# Side-chain recognition between a minibinder and deoxyhypusine hydroxylase

The starting design was a helical minibinder of 92 residues that rested its third helix, its fourth helix and the loop between them against deoxyhypusine hydroxylase from Plasmodiidae. All structures and binding outcomes described here were predicted by computation, not measured.

Target sequence: MTGSTHNGGSRLIQYEDSSNKEFIRKYLVETRNEFIEKQMRALYECREIYKDDIDEVINILTYALENNDSVLLRHEVAYVIGQISNEKCNDILIKLLNDTEENLMVRHEAAEGLAAIGSDSNIEVIKKFLNDEKVEVRETCELALSSLLEKNKYAVCSCSNKDSIKEAIKKKRNDEFVSKKFNTIDPVVFTSSGNAKSVDALIEDLNNEAVPLKLRYEALFKLRDMETDVSINALGEVLIKDKKSAIFRHEVAFVLGQALHLNSLKYLISSLQNVGEHEMVRHEVALALGSLGSLNINSQEYKNVQSEIISTLKTFSKDACRVVAESCLVGLDYIAENLNMAIEVN

Starting binder sequence: DDEVRDRLREILEYWYDRHENNFDDDDGDDDDDEELLDAFIDAMDEFFDEFGDEGEPLRRRYQRLRRLADRMGFSPKRARKFIIENLLGLLE

Predicted starting complex, target first:
Amino acid sequence: MTGSTHNGGSRLIQYEDSSNKEFIRKYLVETRNEFIEKQMRALYECREIYKDDIDEVINILTYALENNDSVLLRHEVAYVIGQISNEKCNDILIKLLNDTEENLMVRHEAAEGLAAIGSDSNIEVIKKFLNDEKVEVRETCELALSSLLEKNKYAVCSCSNKDSIKEAIKKKRNDEFVSKKFNTIDPVVFTSSGNAKSVDALIEDLNNEAVPLKLRYEALFKLRDMETDVSINALGEVLIKDKKSAIFRHEVAFVLGQALHLNSLKYLISSLQNVGEHEMVRHEVALALGSLGSLNINSQEYKNVQSEIISTLKTFSKDACRVVAESCLVGLDYIAENLNMAIEVN
Amino acid sequence: DDEVRDRLREILEYWYDRHENNFDDDDGDDDDDEELLDAFIDAMDEFFDEFGDEGEPLRRRYQRLRRLADRMGFSPKRARKFIIENLLGLLE
């Protein structure tokens, strides 16, 4: 927002009644390169609001990609499309991944989305980028390929008949390889070997920069699901200490934003304050802080946490890195919506 | 106001007691959890429809918690617990 008035340097992030098709069209169709926090919320809600009309979702999201230059918005379109997990979405993601002029964050998310959709044909697409110029794309594609190969090993469509017994067996096998606490389609599948590991062995993998990235990722998601002080502290420590992989650290920040555990606060703030940290990590940290601060918990301890989060996000909404600054605005929108209040940003 | 808040508290405590304290021996059947979430949502929609404008401030907070749970990717059981606990906290 730039004001046309002499006072146009500040604005309010505030609740807007929003859970309908008018809001989606306003911010994803009629608005361009403005109100990033509302555009992002419209994006999160679009899938649910249009859940019975995948073609319309694809049209709206394609239009948003064509008419907005925000890396944050464009990468989140790729994320949402992958999470829809519908083969009609493959073409959009393939185009984004193939576009070497596109920002690495968008291409990384497109590769992750292709793995989330899981189509067999995506294996050959992903293989083309195992030697991509950008390390973030290469590493994502290594994880994506591993995930696609594991998912296909457990496909049991050898019979043409559907019955409830076969679907029940399939469901139980999927329960062993996916989280029971989160419905997101994560970039790794759980393995029998990983499922057998103690918490200490998982923390060892998490911290070991010499093991394959997929082992670090499996540990990361299993520790998210534990949600103990020990597991969250281990995740927070590795967010700060890892020097090996920006996509790994951004994924740590993502899962901390899912867990909503207060022990995360000090690690997330420290990471956001580190101006030398990779922009994809700091952006995810800002979103995680917004999520952590968006609760309605009636305790003085939490009110102090929330106040510190708001102050921090306001400070870094003026960060020199656009993706970080925009992510802070999105985080403030999470909080303003849930508190039904206006938050002034200068 | 006080009547809306008291009725909402009663509904939330019913759903909290029914699923969090006595039925939490989860055998891995996700269909039951989805059905219970749908039933909870239906009960909340019916409650807020009954109270109209008087219930609107609490309806907005409920709707925000639903959107947050969806954005976080919570499973049906986790989403239901999250919404109930946060609304009960607001009513205190």

On binder helix 3, R64 lay among target Y15, E337, N338 and N340. Binder R67 formed salt bridges with target E45 and E337, close to the like charge of target R41. Binder R71 leaned on target Y44 and Y334, and binder M72 on target L260 and S291.

In the binder's loop, G73 and S75 made backbone-to-backbone hydrogen bonds with target N183 and K181, respectively, while F74 between them met target F182. From binder helix 4, R78 reached target F182 and E227, and F82 touched target L295.

Each mutant was made from, and compared with, the best design up to that point, called the reference.

## 1. G73A+F74K

Both mutations fell in the binder's loop, where G73 had bonded to the backbone of target N183 and F74 had rested against target F182. The pair was predicted to destabilize the complex severely, and the starting design remained the reference.

The mutant could not be placed reliably on the target. Glycine permits backbone angles that are unfavorable for alanine, so the loop may have been distorted, although the loss of the aromatic ring could also have contributed.

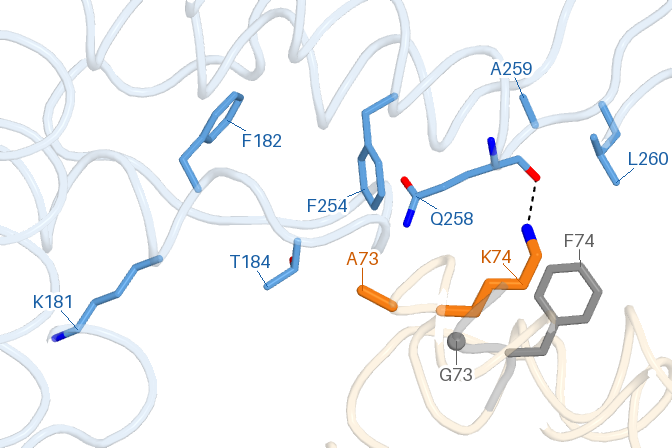
Binder mutations G73A+F74K near target K181, F182 and L260, with old side chains in gray, new ones in orange and target residues in blue. Only one of the repeated predictions is pictured each time, with dashes for its possible hydrogen bonds; the discussion ignores those that don't recur across predictions.

## 2. R64K+M72H

On binder helix 3, R64 had touched target Y15 and N338 and hydrogen-bonded to N340 and the E337 backbone. Binder M72 had contacted target L260 and S291, its backbone bonding to target Q258. The modelled interaction became weaker, and neither mutation was kept.

No trustworthy arrangement of the complex emerged. A polar, rigid histidine may have suited the surface around target L260 poorly, and lysine offers fewer hydrogen-bonding options than arginine, but the two effects could not be separated.

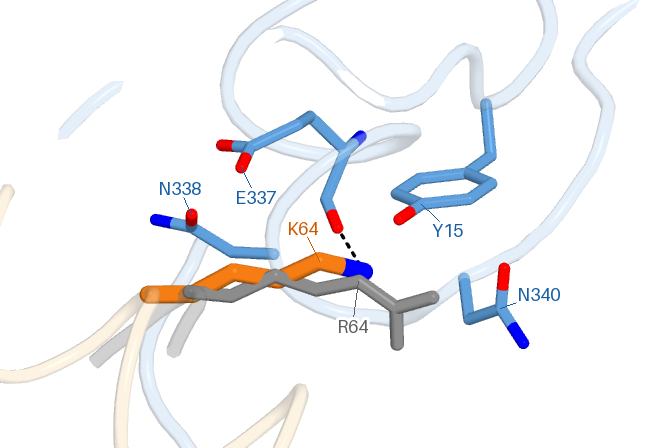
Binder mutation R64K beside target Y15, E337, N338 and N340.

## 3. Q63R+N86Q

Binder Q63, on helix 3, had no lasting contact with the target, and N86, on helix 4, only grazed target L295 and N296. These mutations were predicted to stabilize the complex, and the mutant became the reference.

Binder Q86 now lay against target N296 and hydrogen-bonded to its backbone, plausibly because an extra methylene brought the amide within reach. Binder R63 found no steady partner, though an indirect contribution remained possible. Elsewhere, binder D70 gained a salt bridge with target R47, and binder R67 lost its close packing with target E45.

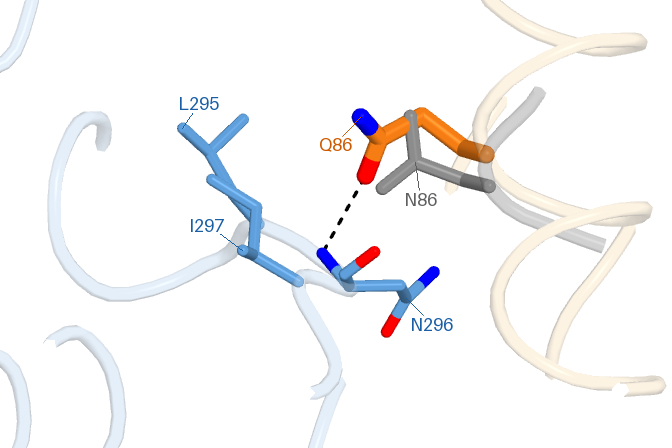
Binder mutation N86Q beside target L295, N296 and I297.

## 4. R78N+L90I

On binder helix 4, R78 had lain along target K181 and F182 and paired with E227, while binder L90 had just brushed target N296. The modelled interaction was essentially unchanged, so the reference stood.

Binder N78 gave up the salt bridge and the contact with target F182, but still touched target K181 and bonded to its backbone. Binder I90 settled against target N296, to which binder R61 and Q86 gained hydrogen bonds. Either the gains offset the losses or the salt bridge had been worth little.

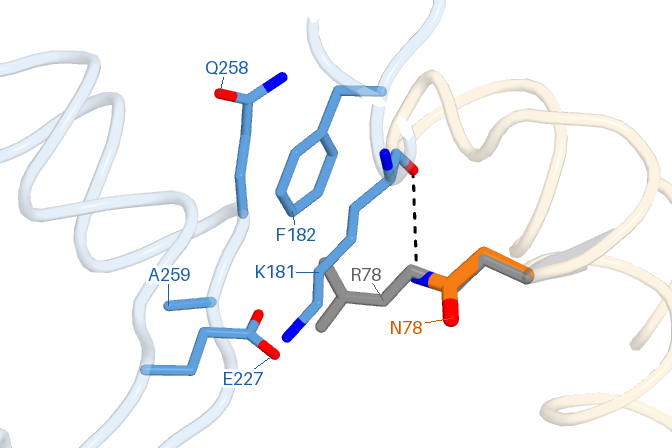
Binder mutation R78N with target K181, F182 and E227.

## 5. R60K+S75A

Binder R60, on helix 3, had rested on target Y15. In the binder's loop, S75 had touched target K181 and hydrogen-bonded to the backbones of K180 and K181. The modelled interaction grew stronger, and both mutations were carried forward.

Binder A75 lost the bond to target K180 but kept the backbone pairing with K181 and added contact with F182. Binder K60 only skimmed target Y15. A methyl group beside an aromatic ring may have been cheaper to bury than a hydroxyl, though neither mutation was tested alone.

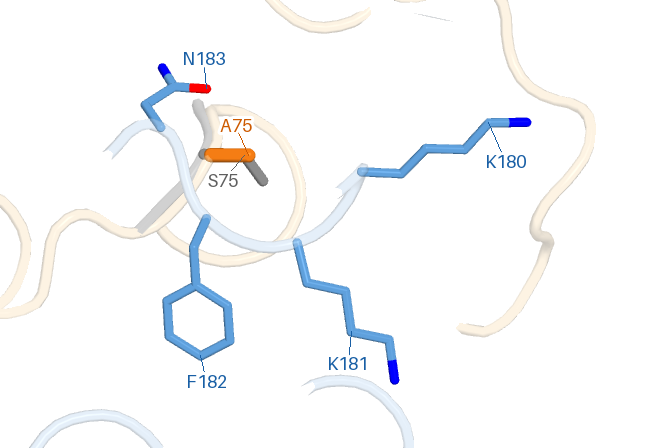
Binder mutation S75A alongside target K180, K181, F182 and N183.

## 6. R71F+F82V

Binder R71, on helix 3, had lain against target Y44 and Y334, and binder F82, on helix 4, against target L260 and L295. A large destabilization of the complex was predicted, and the mutant was set aside.

Its position on the target was too uncertain to reveal new contacts. Phenylalanine lacks the charge that lets arginine interact favorably with tyrosine rings, and valine may have been too short to cover the two leucines. Either loss, or both, could have been responsible.

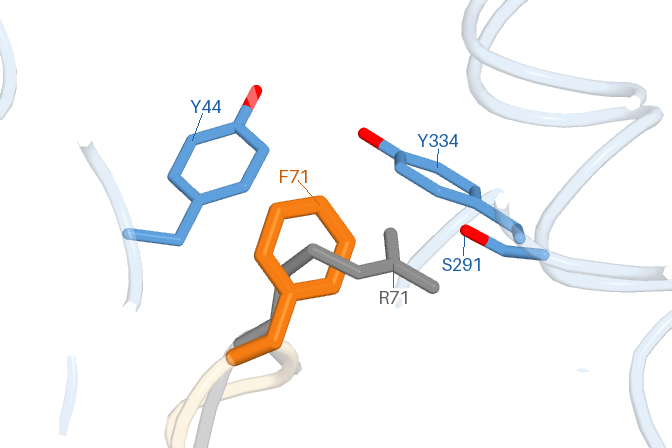
Binder mutation R71F among target Y44, S291 and Y334.

## 7. R18E+L87M

Neither binder R18, on helix 1, nor binder L87, on helix 4, had made a persistent contact with the target. The predicted stability of the complex stayed about the same, and the reference was retained.

The new side chains also stayed clear of the target, which probably explained why even a charge reversal was tolerated.

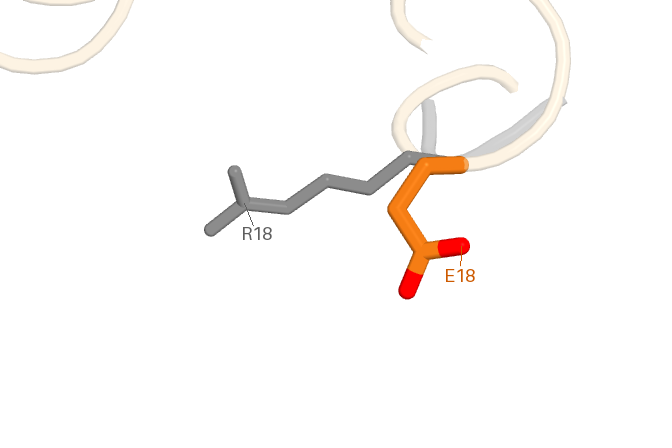
Binder mutation R18E, with no target residue near enough to be drawn.

## 8. R67K+R71A

On binder helix 3, R67 had bridged target E45 and E337, and R71 had contacted target Y44 and Y334. The mutations were predicted to destabilize the complex and were not adopted.

Binder K67 kept the salt bridge to target E45 and bonded to S19, but no longer reached E337. Binder A71 made no steady contact. Binder D70 also lost its bridge to target R47, although binder R78 gained packing with target E227. Together with mutant 6, this suggested a role for arginine beside the tyrosines, but both tests included a second mutation.

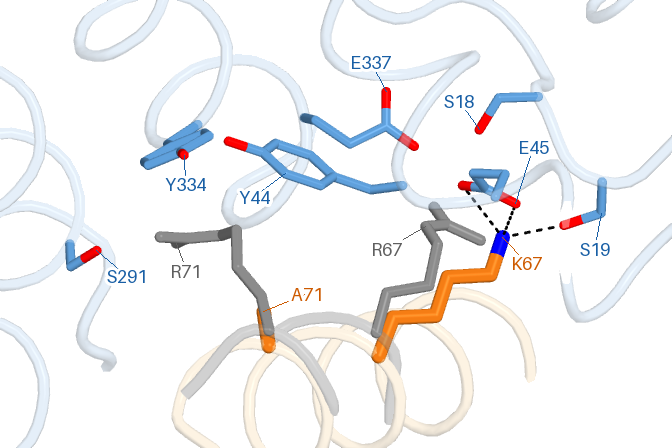
Binder mutations R67K+R71A with target S19, Y44, E45, Y334 and E337.

## 9. D30Q+K60V

Binder D30, on helix 2, had made glancing contact with target N174, as had binder K60, on helix 3, with target Y15. The modelled interaction became neither clearly stronger nor weaker, and the reference stayed in place.

Binder Q30 brushed target R173, N174 and K180, while V60 had no regular partner. Such marginal contacts apparently carried little weight.

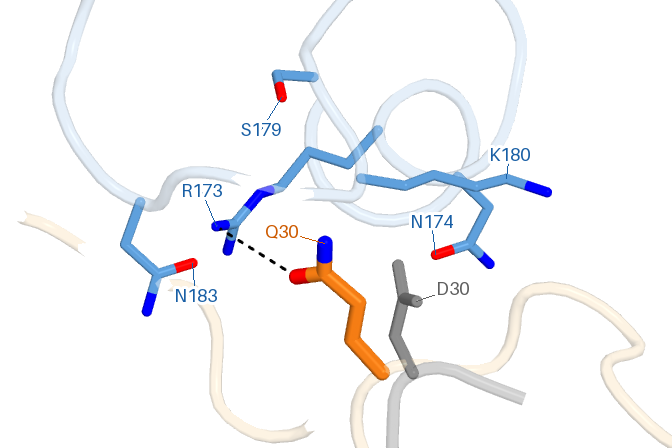
Binder mutation D30Q near target R173, N174 and K180.

## 10. D31Q+A75D

Binder D31, on helix 2, had formed a salt bridge with target K170, and A75 in the binder's loop had nestled against target K181 and F182. The modelled interaction became much weaker, and both mutations were dropped.

Binder Q31 lost the salt bridge. Binder D75 retained its backbone bond and contact with target K181 but no longer touched F182. A carboxylate may have been costly to strip of water in this close-fitting site, despite the nearby lysines, and the missing ion pair may have added to the penalty.

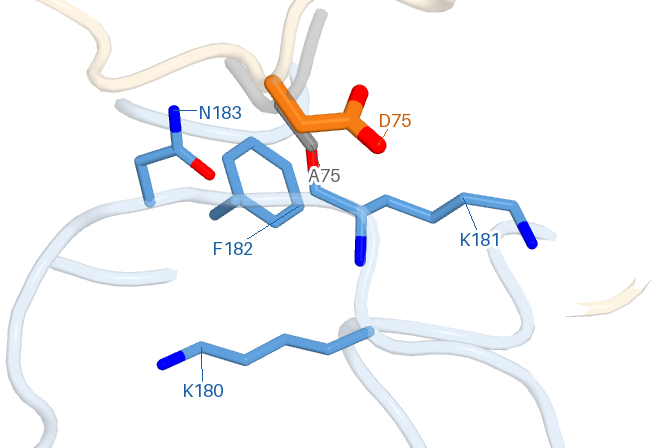
Binder mutation A75D alongside target K180, K181, F182 and N183.

## 11. R64F+F74R

Binder R64 had contacted target Y15, E337, N338 and N340 from helix 3, and binder F74 had met target F182 from the loop. Little change in the stability of the complex was predicted, and the reference was kept.

Binder F64 lost the arginine's hydrogen bonds but lay against target S294, Y334, E337 and N338. Binder R74 still touched target F182, adding a salt bridge with E227 and a bond to the A259 backbone.

Binder R63, R66 and L68 gained contacts with target S19, E48 and S291, respectively, while binder D70, M72 and R78 lost theirs with target R47, S291 and F182. These exchanges seemed to balance.

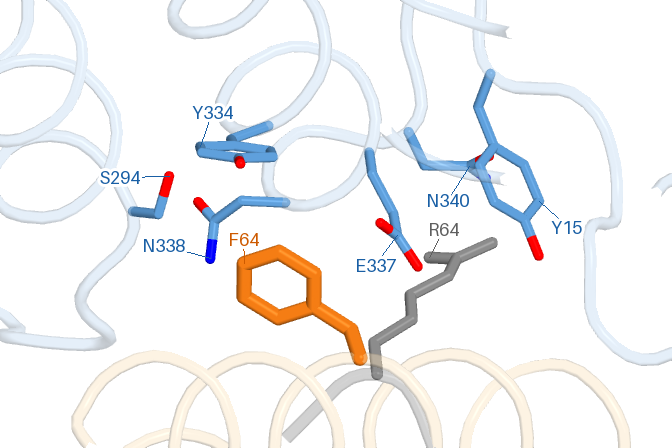
Binder mutation R64F among target Y15, S294, Y334, E337 and N338.

## 12. G73M+R78T

G73 in the binder's loop had paired with the backbone of target N183. Binder R78, on helix 4, had engaged target K181, F182, E227 and the A259 backbone. The mutations were predicted to destabilize the complex greatly and were discarded.

No dependable binding geometry was obtained. Binder R78 had been replaced without net cost in mutant 4, whereas both mutants lacking G73 fared very poorly. A need for glycine in the loop was therefore the likelier explanation, although threonine could have carried its own penalty.

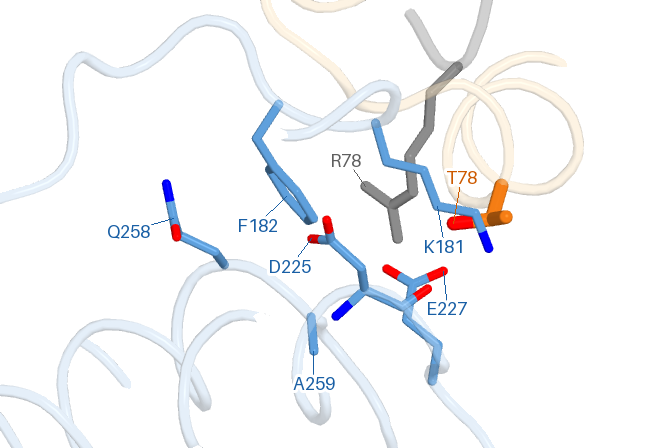
Binder mutation R78T, with the mutant laid onto the reference's pose, near target K181, F182, E227 and A259.

## 13. R64P+M72L

On binder helix 3, R64 had hydrogen-bonded to target N340 and the E337 backbone while touching Y15 and N338. Binder M72 had sat against target L260 and S291. The modelled interaction became much stronger, and this mutant became the reference.

Binder L72 preserved the methionine's contacts, including the backbone bond to target Q258, and now also fitted against that residue. Binder P64 touched only target E337 and N338, and binder R67 gained packing with target E337.

Leucine, branched and less flexible than methionine, may have filled the site more economically. Proline often disrupts helices, and its contacts did not explain the gain. The credit could not be divided, but the hydrogen bonds of binder R64 appeared dispensable.

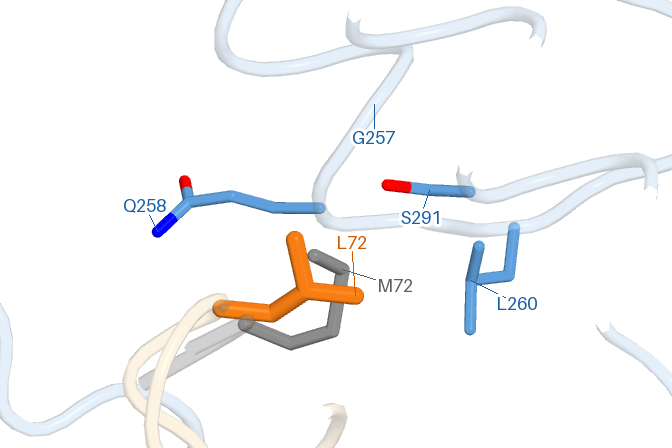
Binder mutation M72L beside target G257, Q258, L260 and S291.

## 14. D6A+F74Y

Binder D6, on helix 1, had no steady partner, and F74 in the binder's loop had touched target F182 and L260. The predicted stability was about equal to that of the reference, which was retained.

Binder A6 stayed out of contact. Binder Y74 kept target F182 and exchanged the L260 contact for a hydrogen bond to the Q258 backbone. Among other shifts, binder R61 gained contact with target L339, and binder L72 lost contact with target S291. The new bond may simply have compensated for lost packing.

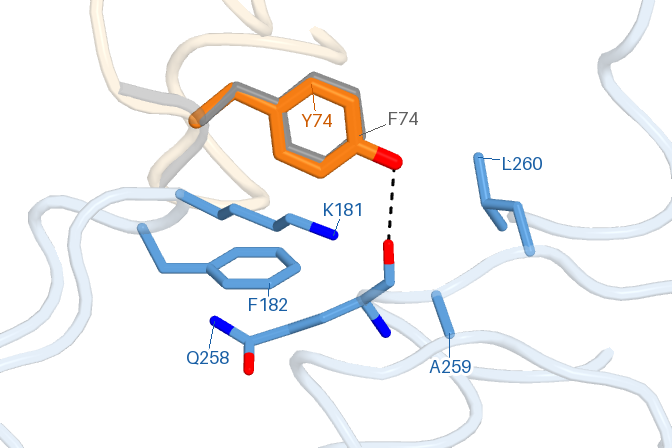
Binder mutation F74Y with target F182, Q258 and L260.

## 15. L65I+L90I

Binder L65, on helix 3, had lightly touched target N296 and N338, and binder L90, on helix 4, had rested on target N296. The modelled interaction held roughly steady, and neither mutation was taken up.

Each isoleucine reproduced the contacts of its leucine. Binder Q86 and G89 gained hydrogen bonds to target N296 and N298, respectively, while binder R67 lost packing with target E337. These sites seemed indifferent to the choice of isomer.

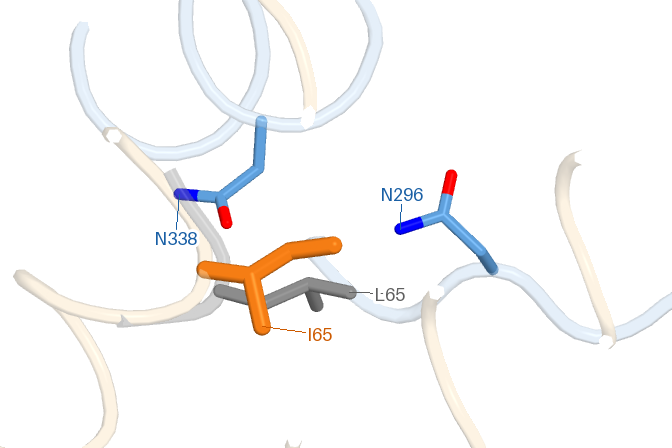
Binder mutation L65I near target N296 and N338.

## The final design and what the target favored

The best design was mutant 13, which carried R60K+Q63R+R64P+M72L+S75A+N86Q. Its modelled interaction was much stronger than that of the starting design, and its interface was predicted with confidence.

Final binder sequence: DDEVRDRLREILEYWYDRHENNFDDDDGDDDDDEELLDAFIDAMDEFFDEFGDEGEPLRKRYRPLRRLADRLGFAPKRARKFIIEQLLGLLE

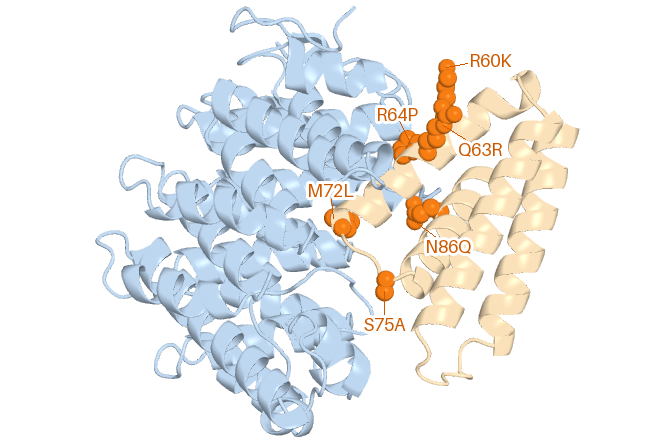
The whole final complex, with the target in pale blue, the binder in pale orange and side chains that differ from the start as orange spheres.

Because mutations came in pairs, preferences at single positions remained inferences. The predictions favored a binder loop that paired its backbone with target K181 and N183. It had glycine at 73, alanine at 75 and, at 74, a flat group against target F182, usually phenylalanine, though tyrosine and arginine were tolerated.

On binder helix 3, they favored leucine at 72 against target Q258, L260 and S291, accompanied by proline at 64. They also favored arginine at 71 beside target Y44 and Y334, and arginine at 67 spanning target E45 and E337. On binder helix 4, they favored phenylalanine at 82 over target L260 and L295, and glutamine at 86 reaching the backbone of target N296. The changes tried at binder positions 6, 18, 30, 65, 87 and 90 appeared to matter little.

The predictions argued against adding a side chain at binder position 73, placing histidine at 72 or aspartate at 75, replacing the arginine at 71, shrinking residue 82, or giving up the salt bridges of residues 31 and 67.